The target is a DUF3305 domain-containing protein from Paracoccaceae, and the sequence used here may be just one domain of it. The binding site centred on a helical stretch, bordered by the target's N-terminal segment and a nearby loop. The binder was a nanobody (VHH) of 117 residues. Every structure and binding effect described here was computed, so each is at best a plausible estimate and none was measured.

Target sequence: MSAHPPIPVAVIARSWPPATKWGARVLQPALLMMPAPPLPPRSLMSRSESGVETWFMGVHQLQLHPGDAANLRANLAMSPPSLWVSLSHAEDPEKAELHLVTADPFEGEAMATDPGLRVERLPMPEVLIAHIAEFAALFPEEERFLKKRRSGIEAEDPSLSAPRILPGGHRPGQRRTEAEVAKLTPAGLPRSQRVQR

Starting nanobody: DVQLVESGGGVVQPGGSLRLSCVASGYTFRDDTLGWYRQAPGKEREKVAHILPNGGTNYADSAKGRFTISRDESKNTVYLQMNSLRPEDTAAYYCRAINLFLAALYWGQGTLVTVSS

Co-folded model of the target and the binder:
């Protein structure tokens, strides 16, 4: 079994006119696209009459790792399954840039505590939901860790009972059907994708 | 103009074997997740097997040990080898492709498998 090729995900952000005339425009992740539009990163796509700007921020190469399978299953159980998207320097239009896209809820929530990042949880594209479900199924749940948590009555060992890291208190469940996973209609040309890293 | 076309279905006795094929036209499989689903009369469509771009395979519990999914990139084809067939395997079998580069899901039209005396 070889490494999974990276998955290109395009990020669209919005900014609003500042509340005061000296305020800064803050870019906020708003939408995910697959495939990416044929634009350079940080391209202005539109400006509405009210002054709302829509920007293409760039493409992130999402990587799926076997060790993340439990966290990916937790994501798929959310309503809805999501990607966490972060921008660095979101309050400085000249420096704002796409930082990370992740399907791991633990990584996503950790980013949200970083004051240098603007993080949004966005609905996962339906084609990606279908794919990640099959990827996670390749790597069965790590029963040893769960059994330790449930078997504390018979054999308690305080040094072994510490979990490594768990996502928050939410429990995943699957909610979509195969018939509802629709093609994403791209605004731009697809990019060639093979494992690069 | 992408099409997936299944073949290899038919009528077979219990304990027999069939090999299903699914050929793509209009594009070439590359980093697709490919799979087989089935739907028996009066039941919901269910997963049978998948093969991922990394070569990993998934099977439904009902298929494990009896069915084998494989792909041949030179023939642009995915296969389902079905052994030790049972009457409960009677269904229409469908091929599916997930293409993340094109952001698309494709389904075939199905091939009928009947396992009966």

Residues are numbered sequentially along each chain, not by an antibody scheme. In the starting model, the nanobody's CDR1 and CDR2 lay against His131 and Glu134 of the target helix and reached toward the N-terminus, while CDR3 covered Ile7, Met34 and the part of the helix around Val127. Each variant was built on, and compared with, the best design up to that point, called the working design. Nearly every variant also shifted the modelled pose, so an effect need not have arisen at the swapped residue itself.

## Variant 1: position 50

Histidine 50 in CDR2, which packed against the target's Glu134 and hydrogen bonded to it, was changed to asparagine. Predicted affinity increased, and the swap entered the working design.

Asn50 kept both interactions, while the binder's Asn58 lost its packing on Leu138. The contacts do not explain the gain, though a smaller hydrogen bond donor may have fitted more easily beside the glutamate.

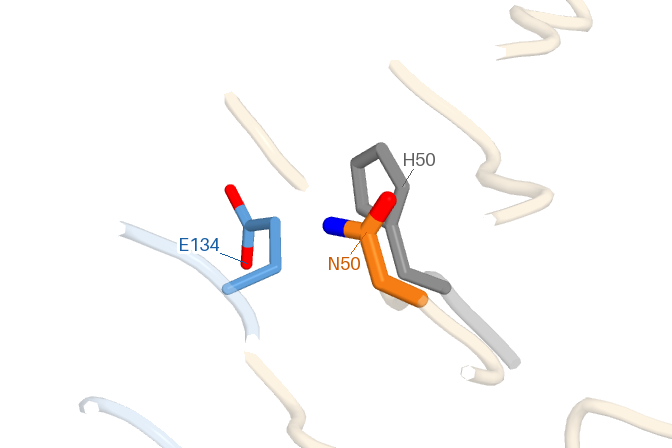
Histidine 50 to asparagine beside Glu134, with the old side chain in gray, the new one in orange and the target in blue. Here and below, any dashes link polar atoms that lie close in one sampled model; the text goes by what most predictions agree on, which may be fewer bonds.

## Variant 2: position 103

The swap was alanine 103 to glycine, at a CDR3 residue that rested on the target's Met34. The calculation favored it, and it was carried forward.

Gly103 only grazed Met34 and Val127, and the binder's Leu100 stopped packing on Val127. Since contact was lost, the benefit may have come from the backbone: glycine allows conformations that could let the loop settle with less strain.

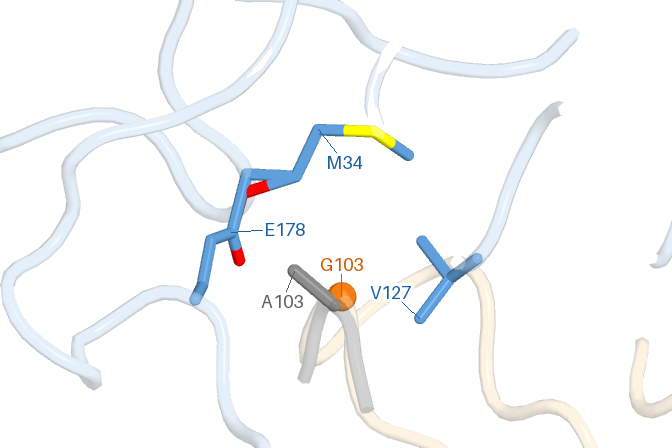
Alanine 103 to glycine near the target's Met34, Val127 and Glu178, with the old binder laid onto the new pose.

## Variant 3: positions 54 and 105

This variant combined asparagine 54 to glutamine with leucine 105 to glutamine. Asn54 in CDR2 packed on the target's Met1 and His4 and hydrogen bonded to Ser2 through its backbone, while Leu105 lay against the target's Ser159. Predicted affinity decreased, and neither swap was kept.

Gln54 packed on Ser2 and His4 without the hydrogen bonds, and Gln105 made no lasting contact. The binder's Leu100 regained Val127. A looser hold on the N-terminus and the loss of the leucine's packing are both plausible causes, and this variant cannot separate them.

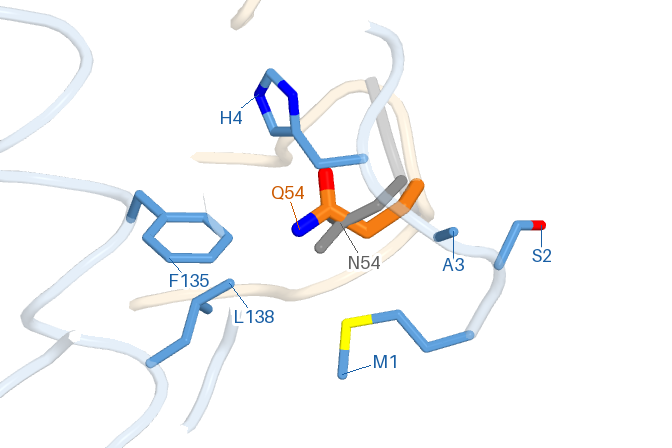
Asparagine 54 to glutamine among the target's Met1, Ser2, Ala3, His4, Phe135 and Leu138.

## Variant 4: positions 52 and 104

Leucine 52 to isoleucine was paired with alanine 104 to threonine. Leu52 in CDR2 sat against His131, Glu134, Phe135 and Leu138 of the target helix, whereas Ala104 in CDR3 only brushed Val127. The pair was disfavored by the calculation and dropped.

Ile52 no longer reached His131, and Thr104 remained as marginal as the alanine had been. Isoleucine branches closer to the backbone than leucine and may have filled this patch less well, although the threonine could share the blame.

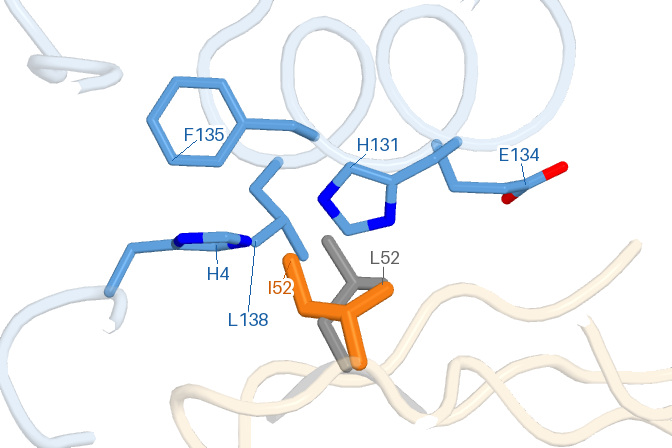
Leucine 52 to isoleucine with the target's His4, His131, Glu134, Phe135 and Leu138.

## Variant 5: position 102

Leucine 102, a CDR3 residue in slight contact with the target's Met34 and Pro35, was changed to phenylalanine. Predicted affinity stayed about the same, so the working design kept leucine.

The ring touched the same residues just as lightly. The side chain probably sat at the edge of the interface, where extra hydrophobic bulk had little to pack against.

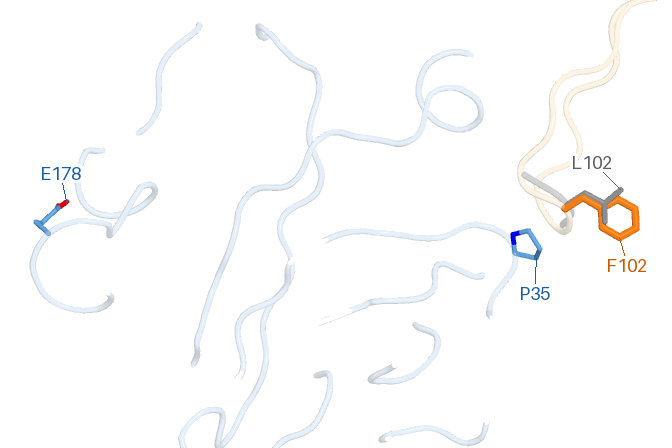
Leucine 102 to phenylalanine near the target's Pro35 and Glu178.

## Variant 6: positions 54 and 104

Here asparagine 54 to arginine came with alanine 104 to phenylalanine. The asparagine held the target's Met1, Ser2 and His4, and the alanine skimmed Val127. Predicted affinity decreased sharply, and both swaps were discarded.

Neither new residue found a stable contact, although the binder's Leu100 now packed on Val127 and Leu128. The long, charged arginine may have been unable to nestle against the N-terminus, or the bulky ring may have displaced CDR3. Their separate effects are unknown.

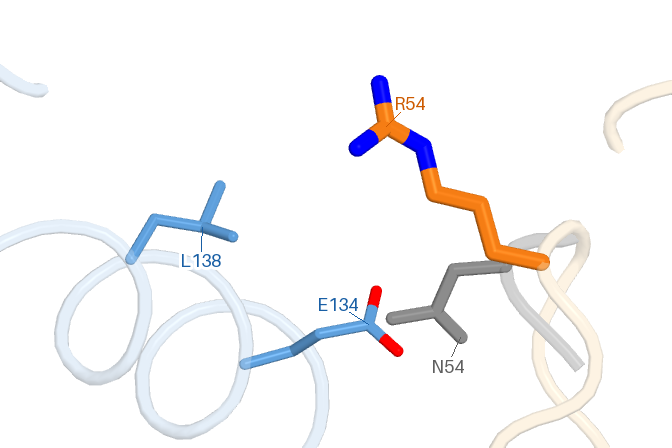
Asparagine 54 to arginine with the target's Glu134 and Leu138, and the old binder laid onto the new pose.

## Variant 7: positions 52 and 54

Two CDR2 swaps were made together, leucine 52 to valine and asparagine 54 to serine. The original residues lay on the target helix and N-terminus, respectively. The calculation disfavored the combination, leaving the working design unchanged.

Val52 retained Glu134 and Leu138 but lost His131 and Phe135. Ser54 kept a backbone-to-backbone hydrogen bond with Ser2 but no longer packed on Met1 or His4. Both side chains were shorter, so reduced packing at either or both probably accounted for the loss.

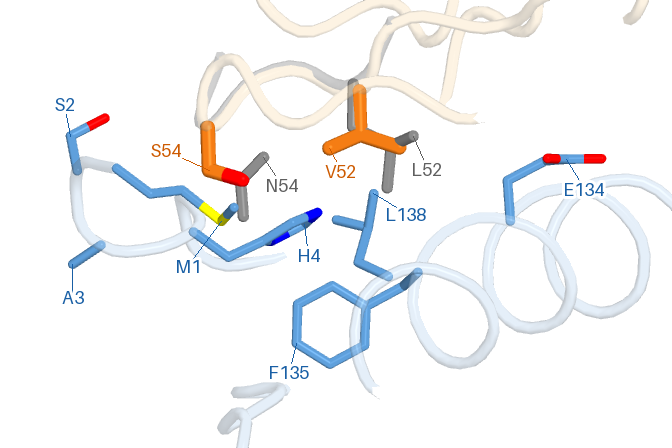
Leucine 52 to valine and asparagine 54 to serine, with the target's Met1 to His4, Glu134, Phe135 and Leu138.

## Variant 8: position 102

The swap was leucine 102 to proline, where the leucine lightly touched the target's Met34 and Pro35. It was strongly disfavored by the calculation and was not kept.

Pro102 did pack on the target's Pro35, so missing contact does not explain the result. Proline restricts the backbone and removes its amide hydrogen, which may have distorted CDR3. That would fit the tolerance for phenylalanine, which leaves the backbone chemistry intact.

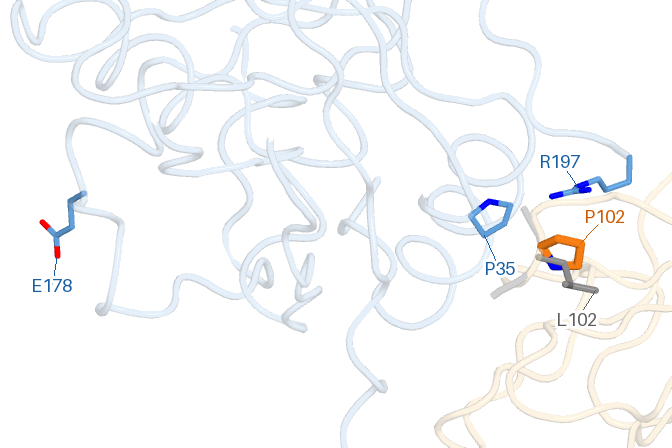
Leucine 102 to proline near the target's Pro35, Glu178 and Arg197.

## Variant 9: positions 33 and 57

Threonine 33 to histidine was combined with threonine 57 to leucine. Thr33 in CDR1 hydrogen bonded to the target's His131, and Thr57 in CDR2 made only glancing contact with Leu138. Predicted affinity increased, and both swaps joined the working design.

His33 kept the hydrogen bond and added packing on His131 and Glu134, while Leu57 stayed peripheral. Elsewhere, the binder's Lys47 gained packing on Glu134, Asn58 on Leu138 and Phe101 on Pro8. A ring that both hydrogen bonds and covers more of the helix is a plausible explanation, but neither swap was tested alone.

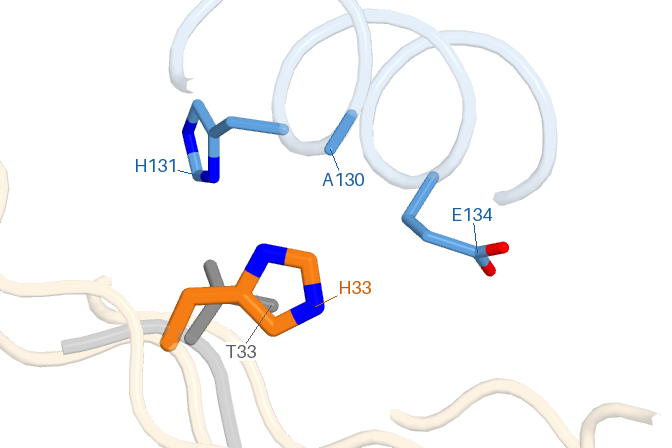
Threonine 33 to histidine beside the target's Ala130, His131 and Glu134.

## Variant 10: position 56

Glycine 56 in CDR2, which just reached the target's Met1 and Leu138, was changed to threonine. The result was a decrease in predicted affinity, so glycine stayed.

Thr56 packed on Leu138, and the binder's Asn54 gained a hydrogen bond to the Ser2 backbone. However, the binder's Asp31 lost its packing on Pro5, Leu52 on His131 and Asn54 on Met1. A branched residue in place of glycine may have reshaped the turn and pulled its neighbours out of position.

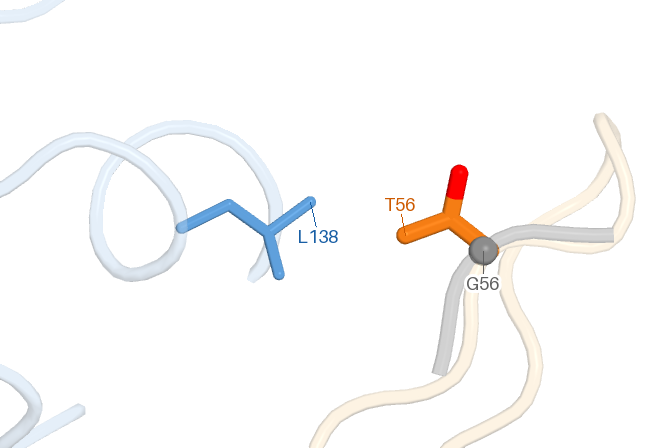
Glycine 56 to threonine beside the target's Leu138, with the old binder laid onto the new pose.

## Variant 11: position 58

This variant changed asparagine 58 to alanine. The asparagine, in CDR2, hydrogen bonded to both the side chain and backbone of the target's Glu134 and packed on Leu138. The calculation was essentially indifferent, and the working design retained asparagine.

Ala58 had only faint contact with those residues, and the binder's Leu52 lost its packing on Leu138. The hydrogen bonds apparently added little, perhaps because water could satisfy the same groups about as well.

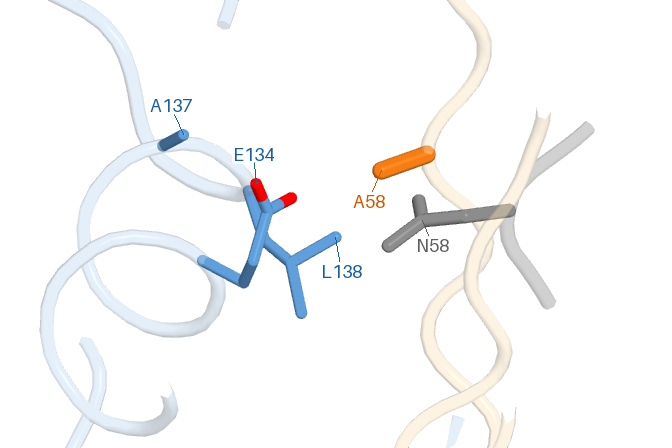
Asparagine 58 to alanine near the target's Glu134, Ala137 and Leu138.

## Variant 12: position 98

Isoleucine 98 in CDR3, which packed on the target's Ala130, was changed to glutamate. Predicted affinity fell steeply, and the swap was rejected.

Glu98 left Ala130 and scarcely reached Val127. The binder's His33 traded its hydrogen bond to His131 for one to Glu134, and both His33 and Lys47 lost packing on Glu134. New contacts from Leu100 to Val127 and from Phe101 to Pro5 did not compensate. A carboxylate was probably a poor match for this nonpolar spot, especially with the target's Glu134 a helical turn away.

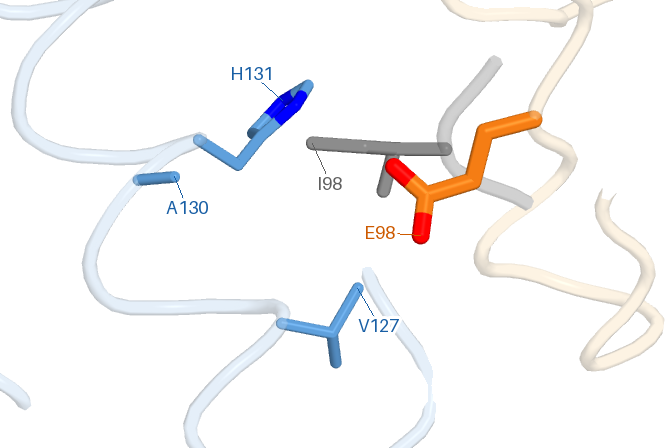
Isoleucine 98 to glutamate with the target's Val127, Ala130 and His131.

## Variant 13: position 101

The swap was phenylalanine 101 to tyrosine, at a CDR3 residue resting on the target's Pro8. Predicted affinity was little changed, and phenylalanine remained.

Tyr101 made only light contact with Pro8 and Pro35. Its hydroxyl found no hydrogen bond partner on the target, and the weaker packing seemed to cost little.

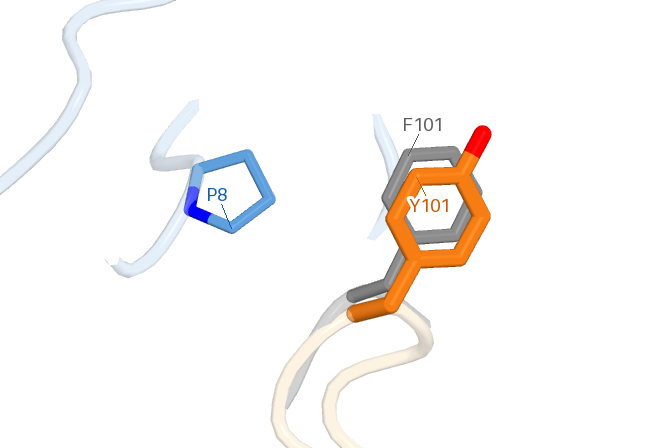
Phenylalanine 101 to tyrosine beside the target's Pro8.

## Variant 14: position 98

Isoleucine 98, in contact with the target's Ala130, was changed to tryptophan. The calculation heavily disfavored this variant, and isoleucine stayed.

Trp98 packed on Val127 instead. The binder's His33 gained a hydrogen bond to Glu134 but lost packing on His131, and Lys47 and Asn50 lost packing on Glu134. Together with the glutamate result, this suggests that the position needs a compact nonpolar side chain, and that a misfit in size or charge unseats the binder from the helix.

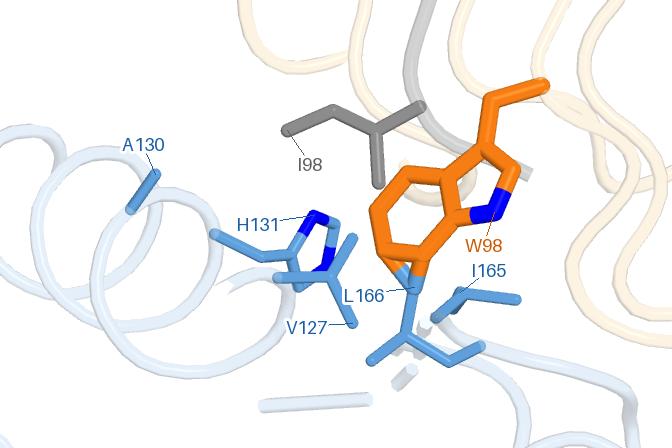
Isoleucine 98 to tryptophan among the target's Val127, Ala130, His131, Ile165 and Leu166.

## Variant 15: position 101

Phenylalanine 101, whose ring lay on the target's Pro8, was changed to alanine. Predicted affinity held roughly steady, and the swap was not adopted.

Ala101 only skirted Pro8 and Pro35, and the binder's Leu52 lost its packing on Leu138, but the pose stayed put. With both tyrosine and alanine tolerated, the ring's contact with Pro8 was probably dispensable.

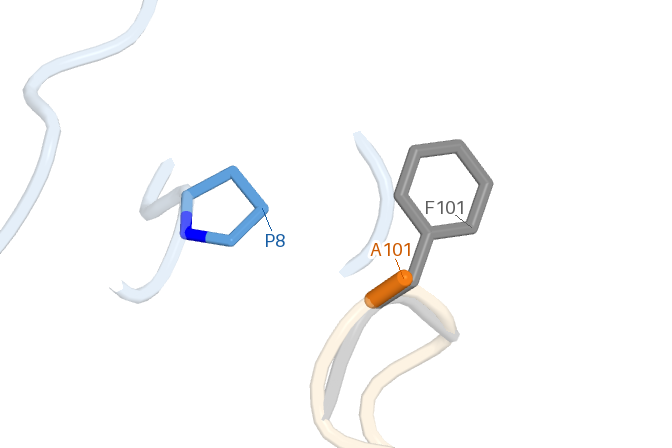
Phenylalanine 101 to alanine beside the target's Pro8, with the old binder laid onto the new pose.

## Variant 16: position 58

Asparagine 58, which hydrogen bonded to the target's Glu134 and packed on Leu138, was changed to histidine. The calculation showed no clear preference, so the working design stood.

His58 kept a hydrogen bond to the Glu134 side chain, lost the one to its backbone, and packed on Ala137 in place of Leu138. As with alanine, the result suggests a permissive position.

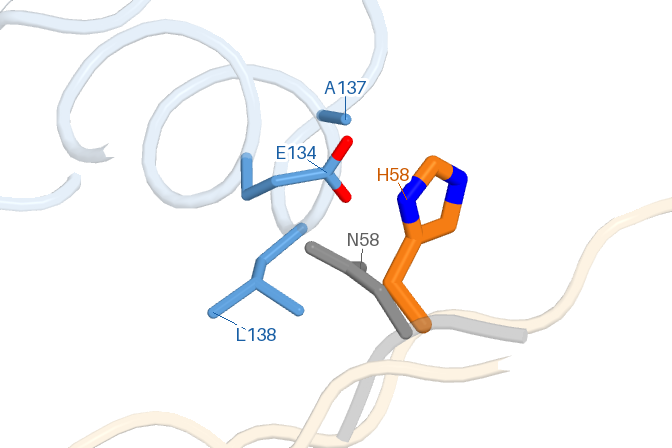
Asparagine 58 to histidine near the target's Glu134, Ala137 and Leu138.

## The final design

The best design overall was variant 9, which carried histidine 50 to asparagine, alanine 103 to glycine, threonine 33 to histidine and threonine 57 to leucine. Its predicted affinity was far higher than that of the starting nanobody, and its interface was modelled with confidence.

Final nanobody: DVQLVESGGGVVQPGGSLRLSCVASGYTFRDDHLGWYRQAPGKEREKVANILPNGGLNYADSAKGRFTISRDESKNTVYLQMNSLRPEDTAAYYCRAINLFLGALYWGQGTLVTVSS

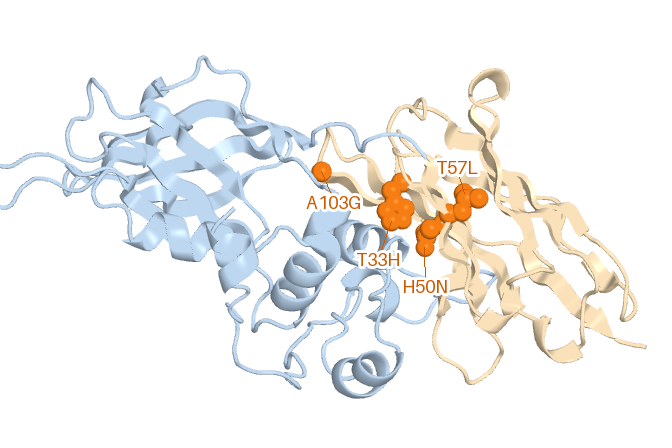
The whole final complex, with the target in pale blue, the binder in pale orange and the side chains that differ from the start as orange spheres.

## What the target wants

The predictions favored a close fit to the target helix from Ala130 to Leu138. On the binder, that meant a compact hydrophobic residue at 98 against Ala130, and asparagine over histidine at 50 beside Glu134. Histidine at 33, bonding to and packing on His131, was favored together with leucine at 57. Leucine at 52 spanned the helix face and asparagine at 54 held the target's N-terminus. Both look worth keeping, though they were only ever replaced in double swaps.

Several binder contacts were never tested directly: the Lys47 salt bridge to Glu134, Leu100 on Ile7 and His131, Asp31 and Pro53 on the N-terminal segment, and Tyr37 and Trp107 on Leu160.

Loop shape also appeared to matter, with the calculation preferring glycine at 56 and 103. Positions 58 and 101 tolerated both small and ring-bearing side chains, and 102 accepted phenylalanine. The predictions argued most clearly against glutamate or tryptophan at 98, proline at 102, and arginine at 54 combined with phenylalanine at 104.